Mutating an antibody Fv against small, acid-soluble spore protein H

The starting design was an antibody Fv, made of a heavy chain (HC) and a light chain (LC) variable domain, and it had no well-defined position on its target, small, acid-soluble spore protein H from Bacillaceae. Every structure and every effect on binding described here is a plausible computed estimate, and none was measured.

Target sequence: MRQEVIIIDIQRAQEIMNATNKINVHYRGIPVYLQEVHTNTKTATILPLDELNNEQVVDLDGLFETGP

Starting design: VH: EVQLVESGGGLVQPGGSLRLSCAASGFTFSSYTMHWVRQAPGKGLEWVASIRGYSGSTSYADSVKGRFTISADTSKNTAYLQMNSLRAEDTAVYYCARSGPIYVSGGSSAYAIEYWGQGTLVTVSS VL: DIQMTQSPSSLSASVGDRVTITCRASQSDLSSYAWYQQKPGKAPKLLIYSADKLQSGVPSRFSGSRSGTDFTLTISSLQPEDFATYYCQQTDLKHLIWTFGQGTKVEIK

In silico complex, binder last:
Amino acid sequence: MRQEVIIIDIQRAQEIMNATNKINVHYRGIPVYLQEVHTNTKTATILPLDELNNEQVVDLDGLFETGP
Amino acid sequence: EVQLVESGGGLVQPGGSLRLSCAASGFTFSSYTMHWVRQAPGKGLEWVASIRGYSGSTSYADSVKGRFTISADTSKNTAYLQMNSLRAEDTAVYYCARSGPIYVSGGSSAYAIEYWGQGTLVTVSS
Amino acid sequence: DIQMTQSPSSLSASVGDRVTITCRASQSDLSSYAWYQQKPGKAPKLLIYSADKLQSGVPSRFSGSRSGTDFTLTISSLQPEDFATYYCQQTDLKHLIWTFGQGTKVEIK
Repeated sequence: MRQEVIIIDIQRAQEIMNATNKINVHYRGIPVYLQEVHTNTKTATILPLDELNNEQVVDLDGLFETGP
Repeated sequence: EVQLVESGGGLVQPGGSLRLSCAASGFTFSSYTMHWVRQAPGKGLEWVASIRGYSGSTSYADSVKGRFTISADTSKNTAYLQMNSLRAEDTAVYYCARSGPIYVSGGSSAYAIEYWGQGTLVTVSS
Repeated sequence: DIQMTQSPSSLSASVGDRVTITCRASQSDLSSYAWYQQKPGKAPKLLIYSADKLQSGVPSRFSGSRSGTDFTLTISSLQPEDFATYYCQQTDLKHLIWTFGQGTKVEIK
């Protein structure tokens, strides 16, 4: 079964951070928590779900949303 | 080597203002979170404020919101705490502190404080 | 607002004793935990981060563990240099709020 991959722009990233339900986000195949969006640099602060203290700043281009 | 040097502590009257500085060396602010943590005489540790070096975003303890402002000057590698409307309960040693690095696999302590300054005493008294 | 309840507030122990300090958080969702040691007149020192990971340069007699919202620091064989005050700390990763426990003073018996 093919999963839909949804491009995450700045507005969608902000919606994901504020959502009351869990929205699955991946960075280069790794599940992450989207912690903060930096609109001026088009980057985001992410936490790998298996290593929550490993905070990283990545380009939004590398983030994608998957369904449940 | 990482060094954090606080300055600007002293005696101030209630309702007054004071600005603390934290001169940092051995690292660049943009990859770290800086904190102020205080300790009243004979009491425990209390987190006061944080500023994220990459984004400039800030967070504050409820006890200081609206009165204190954390800021950073990345060109000087210096963090600041502007303290306004000071109260007796703000009397404490104020530590400048730094979390671990943002990008380190397996060794990251980004949400723990790896380095602390020596502290600077703020006394709020008539 | 997160509360960290640390117990005991103080304890007396002898060199060689196994010492256990517990911290309970008021919430556990999306949080990170750490332990610090502080000696009189000195800044705190990080011992444990990410609940159970030992900071570089910290002796292996220190360990951390987690069960739900309960957080434990264990010193397997207390040494003379371990008489200090210990603090747990939580970071709420959603709101970026940092909270310390009240501290536990470990004293020589």

Residues are numbered sequentially along each chain, not by an antibody convention. Binder residues carry the label HC or LC, and unlabelled residues belong to the target. Each round mutated the best design so far and was compared with it.

Round 1 introduced HC Y54N and HC S105D, and predicted affinity decreased. An aromatic ring in CDR-H2 became a small amide, while CDR-H3 gained a negative charge. Neither the parent nor the variant could be placed reliably on the target, so no contact explained the loss. The starting design was retained.

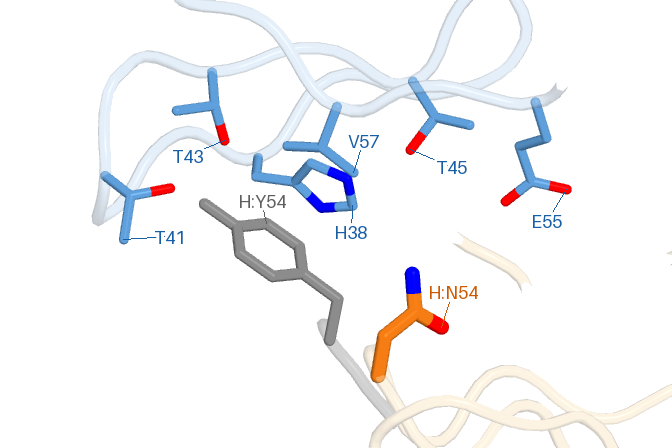
HC Y54N near target H38, T45, E55 and V57, with the old side chain in gray, the new one in orange and the target's residues in blue. The close-ups each come from a single predicted structure, whose polar contacts are dashed; the text goes by what most predictions agree on, which may be fewer bonds.

In round 2, HC Y54S with HC I102P left predicted affinity about the same. Serine removed most of the bulk at the CDR-H2 position, and proline restricted the backbone of CDR-H3. The Fv still had no settled orientation, and the pair was not kept.

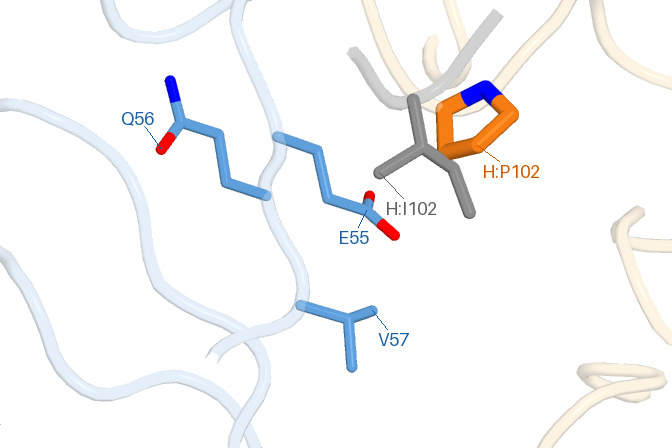
HC I102P beside target E55, Q56 and V57.

Round 3 combined HC S57D with HC Y111R, which decreased predicted affinity. Both mutations put a charge where there had been a neutral, hydroxyl-bearing side chain. Without a dependable complex to inspect, the loss could not be traced to either one, and both were discarded.

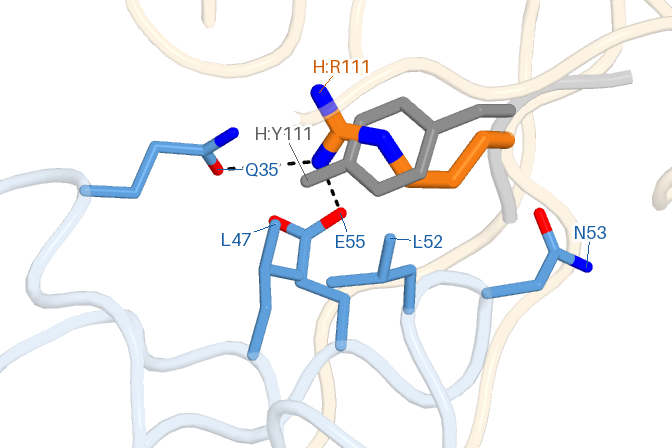
HC Y111R among target Q35, L47, L52, N53 and E55.

HC S31D, the only mutation of round 4, made no appreciable difference to predicted affinity. The added carboxylate in CDR-H1 left the binding mode as uncertain as before, and the starting design remained the best so far.

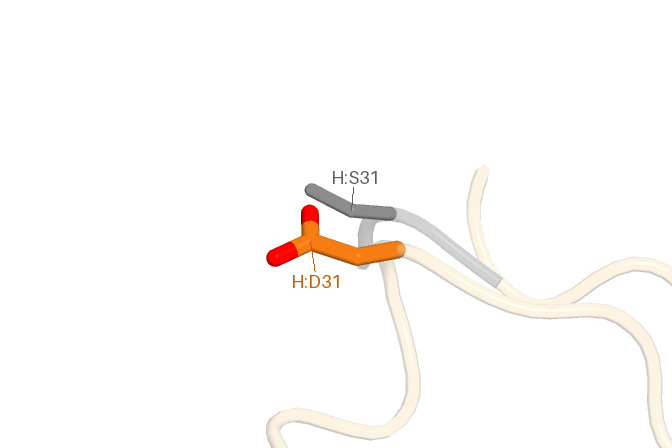
HC S31D, with no target residue close enough to be drawn.

With HC I102H and HC Y111L in round 5, predicted affinity decreased. Within CDR-H3, a branched hydrocarbon became a polar ring, and a tyrosine gave way to a purely aliphatic side chain. The placement of the Fv stayed unresolved, as did the cause of the decrease, and the variant was dropped.

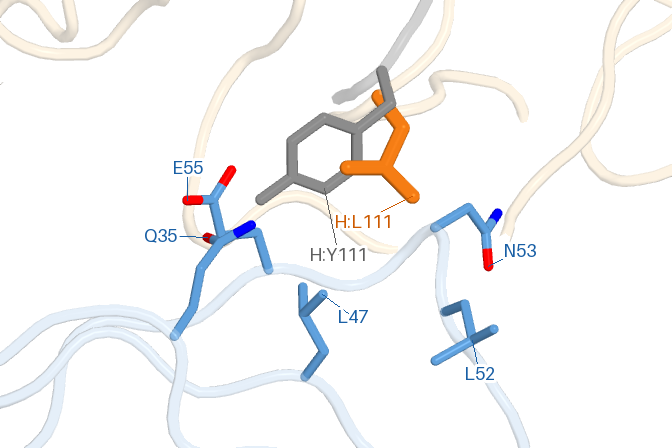
HC Y111L among target Q35, L47, L52, N53 and E55.

Round 6 paired HC Y54R with LC L30E, and predicted affinity decreased again. Charged residues replaced an aromatic one in CDR-H2 and an aliphatic one in CDR-L1. Charges are costly to bury without a partner, but there were no trustworthy contacts to show whether that mattered here. The starting design stayed in place.

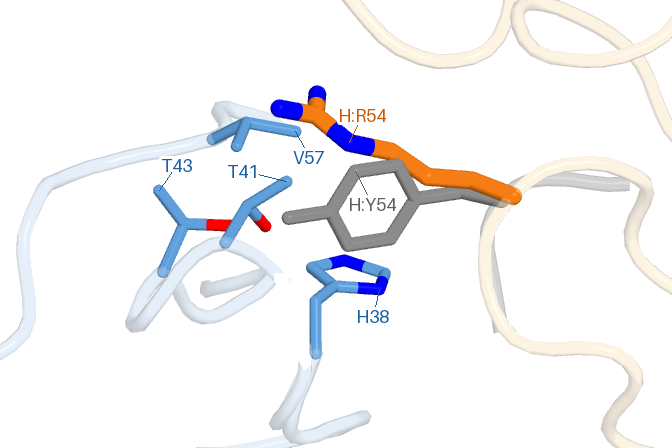
HC Y54R near target H38, T41, T43 and V57.

Round 7 made LC L30M and LC S32L, and predicted affinity increased. The Fv now took up a definite position, with LC M30 lying against Y33 and L52 of the target, and LC L32 against L52 and N53. Methionine is flexible enough to fit around an aromatic ring, and leucine offers nonpolar surface that serine lacks. Together they probably anchored CDR-L1 on the hydrophobic patch around L52, although their separate shares were unknown. This variant became the best design so far.

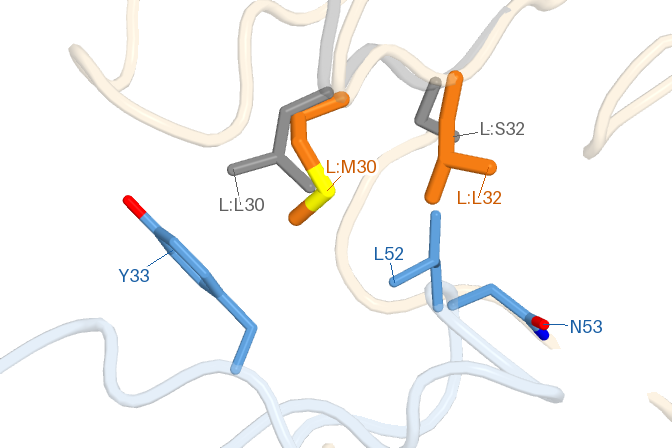
LC L30M and LC S32L with target Y33, L52 and N53.

In round 8, HC R52L and LC M30V decreased predicted affinity sharply. In the parent, HC R52 formed a hydrogen bond to Q35 and salt bridges with E36 and E55, none of which leucine can make. At LC position 30, the shorter valine may have struggled to reach Y33 and L52 as methionine had. The variant lost its defined position on the target. Either mutation could have been responsible, and neither was kept.

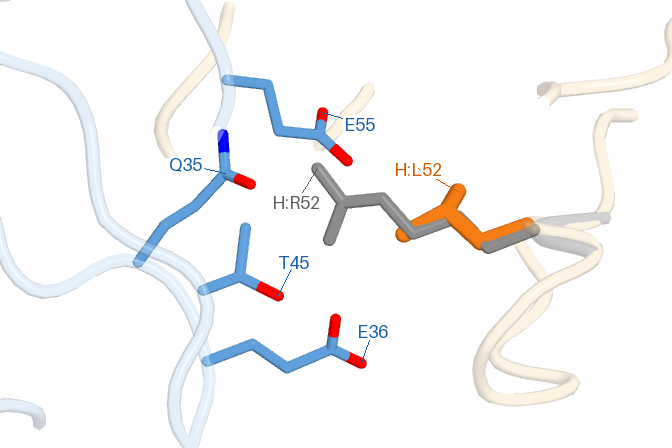
HC R52L near target Q35, E36, T45 and E55.

Round 9 tested HC Y111F alone, and the result was a large decrease in predicted affinity. HC Y111 had rested against L47, N53 and E55 while hydrogen bonding to Q35 and E55. Phenylalanine preserved the ring and removed only the hydroxyl, yet the complex could no longer be modelled with confidence. Because nothing else changed, the hydroxyl and its hydrogen bonds appeared central to this binding mode. The tyrosine was retained.

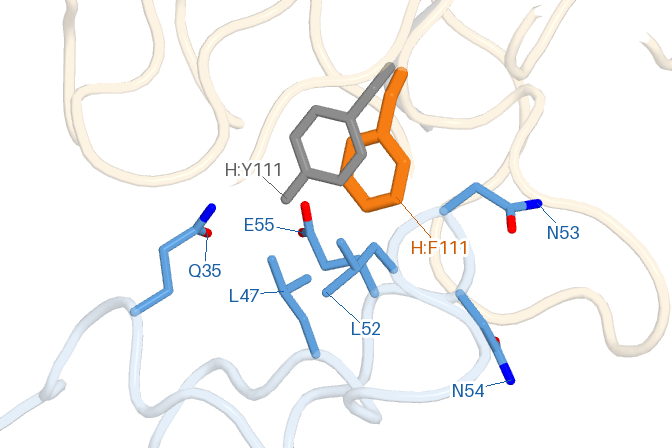
HC Y111F among target Q35, L47, N53 and E55.

When round 10 introduced HC Y54L and HC S57D, predicted affinity decreased steeply. HC Y54 had covered H38 and V57, and HC S57 had formed a hydrogen bond to E36; afterward the Fv had no reliable placement. A serine hydroxyl can donate a hydrogen bond to glutamate, whereas aspartate would bring a like charge up against it. Repulsion was therefore a reasonable suspect, though this round alone could not separate it from the loss of the ring. The round 7 design stood.

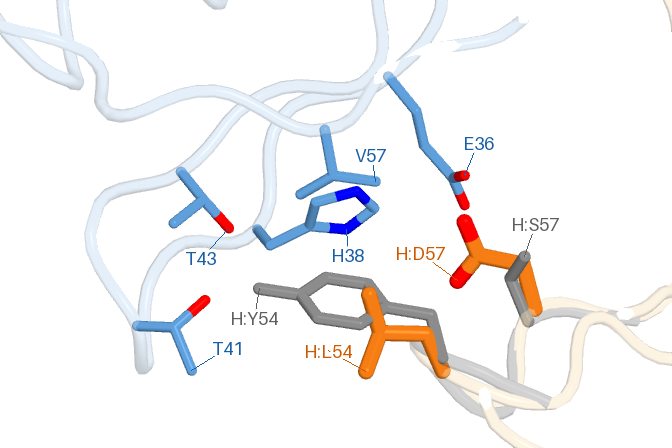
HC Y54L and HC S57D near target E36, H38 and V57.

Round 11 repeated HC Y54L, this time with HC A110H, and predicted affinity was essentially unchanged. The leucine kept the contact with H38 but not the one with V57. HC A110 had only grazed N53 and E55, and the histidine found no consistent partner. Elsewhere, HC Y103 lost contact with Q56. The variant was not adopted, but its tolerance of leucine suggested that HC S57D had done most of the damage in round 10.

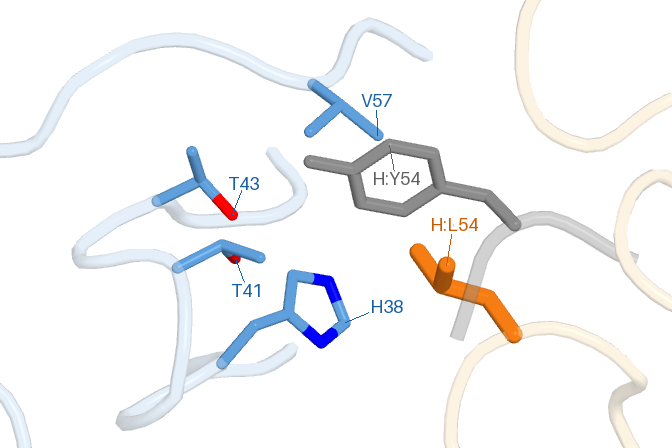
HC Y54L near target H38, T41, T43 and V57.

HC Y111F returned in round 12 alongside LC L32Y, and predicted affinity decreased greatly. The binder again lacked the hydroxyl directed at Q35 and E55, and a bulkier ring replaced the leucine that had sat against L52 and N53. No clear binding mode survived. Since HC Y111F had caused a large loss by itself, little could be said of LC L32Y except that it gave no rescue. Both were rejected.

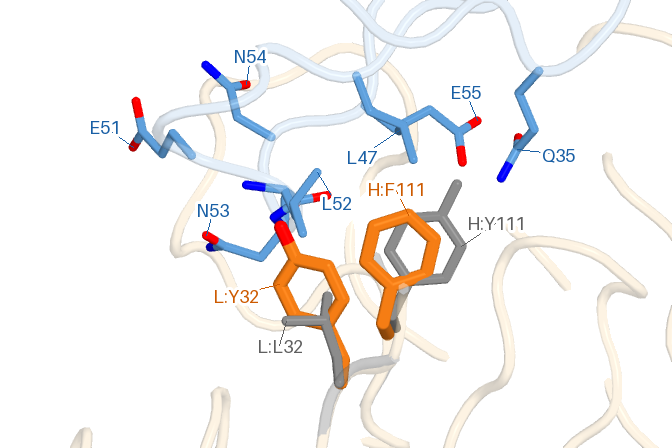
HC Y111F and LC L32Y with target Q35, L47, L52, N53 and E55.

Round 13 brought HC Y54S and HC S105G, with no real change in predicted affinity. The serine at HC position 54 gave up the tyrosine's contacts with H38 and V57 and hydrogen bonded to E36 instead. HC R52 also settled against E36, while HC S57 lost its hydrogen bond to that residue. In CDR-H3, glycine removed only glancing contacts with E51 and N54. Gains and losses seemed to cancel, and the round 7 design remained the best so far.

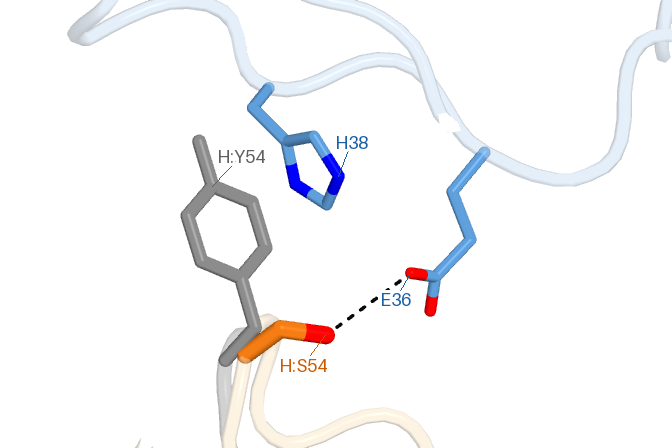
HC Y54S beside target E36 and H38.

In round 14, HC I102V and HC A110P increased predicted affinity. Valine lay against E55 as isoleucine had, while proline made firm contact with N53, which alanine had merely brushed. New hydrogen bonds appeared from HC Y54 to E55, HC S105 to E51 and HC S109 to N53. Proline limits backbone rotation, so it may have held CDR-H3 in a shape suited to the target's loop, but the smaller valine could also have helped. Both mutations were carried forward.

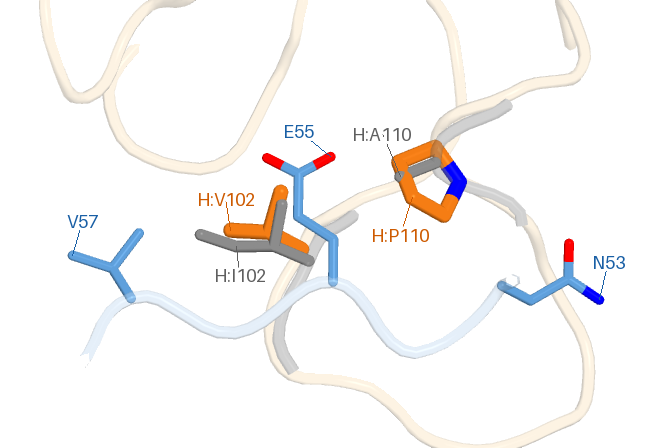
HC I102V and HC A110P with target N53, E55 and V57.

Round 15 tried HC R52H with HC Y54K and produced a large decrease in predicted affinity. Histidine is shorter than arginine and mostly uncharged at neutral pH, so it was unlikely to maintain the hydrogen bond to Q35 and the salt bridges with E36 and E55. Lysine replaced a tyrosine that hydrogen bonded to T45 and E55 and leaned on V57. The Fv no longer docked in a definite way, which suggested that a positive charge nearby could not stand in for those particular contacts. The round 14 design was retained.

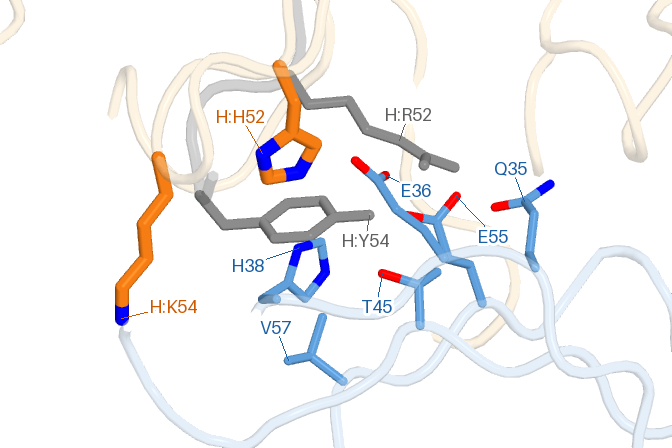
HC R52H and HC Y54K near target Q35, E36, T45, E55 and V57.

With the single mutation LC L96R in round 16, predicted affinity increased. The leucine in CDR-L3 had scarcely reached Q35, whereas arginine lay along Q35 and formed a salt bridge with E36. HC R52 also gained a contact with T45. Hydrogen bonds were lost from HC S105 to E51 and from HC S109 and LC S50 to N53, but the longer, positive side chain apparently more than repaid them on this acidic surface. The mutation joined the best design so far.

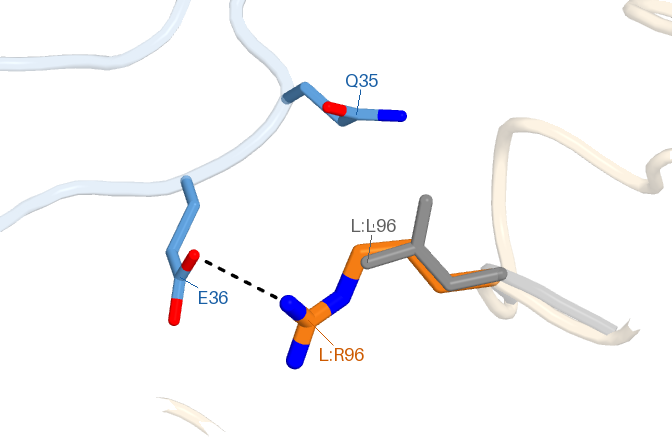
LC L96R beside target Q35 and E36.

Round 17 introduced HC V102P and HC Y103M, which together increased predicted affinity. Proline kept the valine's contact with E55 and gave up the one with V57. At HC position 103, a hydrogen bond between the binder's backbone and that of E55 gave way to methionine packing against Q56. HC S55 gained a hydrogen bond to E36, and HC S109 and LC S50 recovered theirs to N53, while HC R52 lost its contact with T45. The gain may have come from a better seating of the loops as a whole, and it could not be assigned to one mutation. Both were kept.

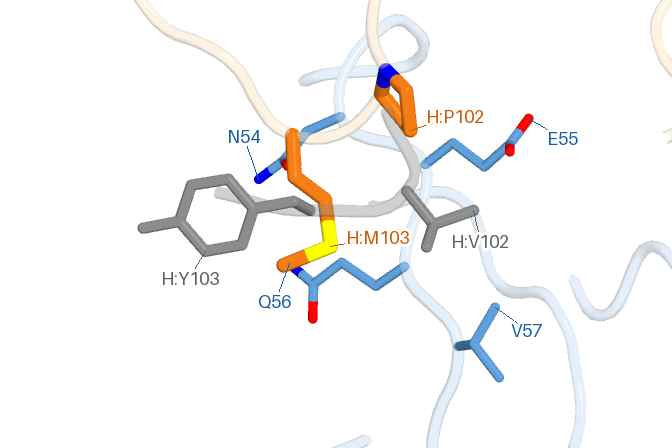
HC V102P and HC Y103M with target N54, E55, Q56 and V57.

The round 17 design was the best overall. Relative to the start it carried HC I102P, HC Y103M, HC A110P, LC L30M, LC S32L and LC L96R, and it had a confidently modelled interface and far higher predicted affinity.

Final design: VH: EVQLVESGGGLVQPGGSLRLSCAASGFTFSSYTMHWVRQAPGKGLEWVASIRGYSGSTSYADSVKGRFTISADTSKNTAYLQMNSLRAEDTAVYYCARSGPPMVSGGSSPYAIEYWGQGTLVTVSS VL: DIQMTQSPSSLSASVGDRVTITCRASQSDMSLYAWYQQKPGKAPKLLIYSADKLQSGVPSRFSGSRSGTDFTLTISSLQPEDFATYYCQQTDLKHRIWTFGQGTKVEIK

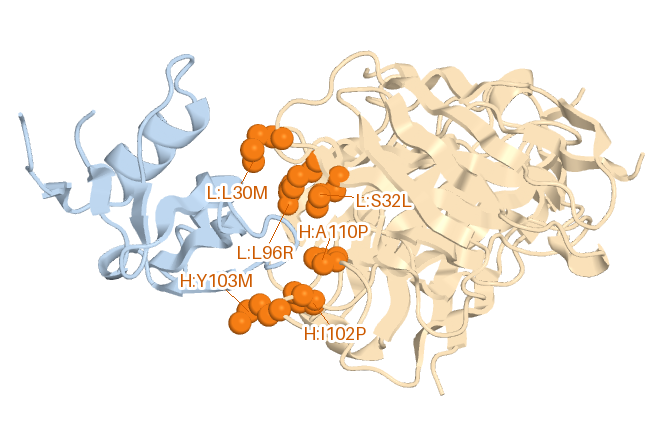
The whole final complex, with the target in pale blue, the binder in pale orange and the side chains that differ from the start as orange spheres.

Against this target, the predictions favored positive charges and hydrogen bond donors aimed at the polar cluster of Q35, E36 and E55. Arginine served at HC 52 and LC 96, serine at HC 55 and HC 57, and tyrosine at HC 111, where the ring lay on L47 and the hydroxyl appeared indispensable. Beside that cluster, they favored nonpolar cover for Y33, L47 and L52, supplied by LC M30, LC L32 and LC L93. Along the target's stretch from N53 to Q56, they favored a CDR-H3 with prolines at HC 102 and HC 110 and methionine at HC 103, although each was tested only as part of a pair. HC 54 was more forgiving: tyrosine made useful contacts in the final model, but earlier variants with leucine or serine held their predicted affinity.

The predictions argued most clearly against removing the hydroxyl of HC Y111. On the evidence of paired mutations, they also disfavored replacing HC R52 with a shorter, neutral side chain and placing a negative charge at HC 57, next to the target's E36.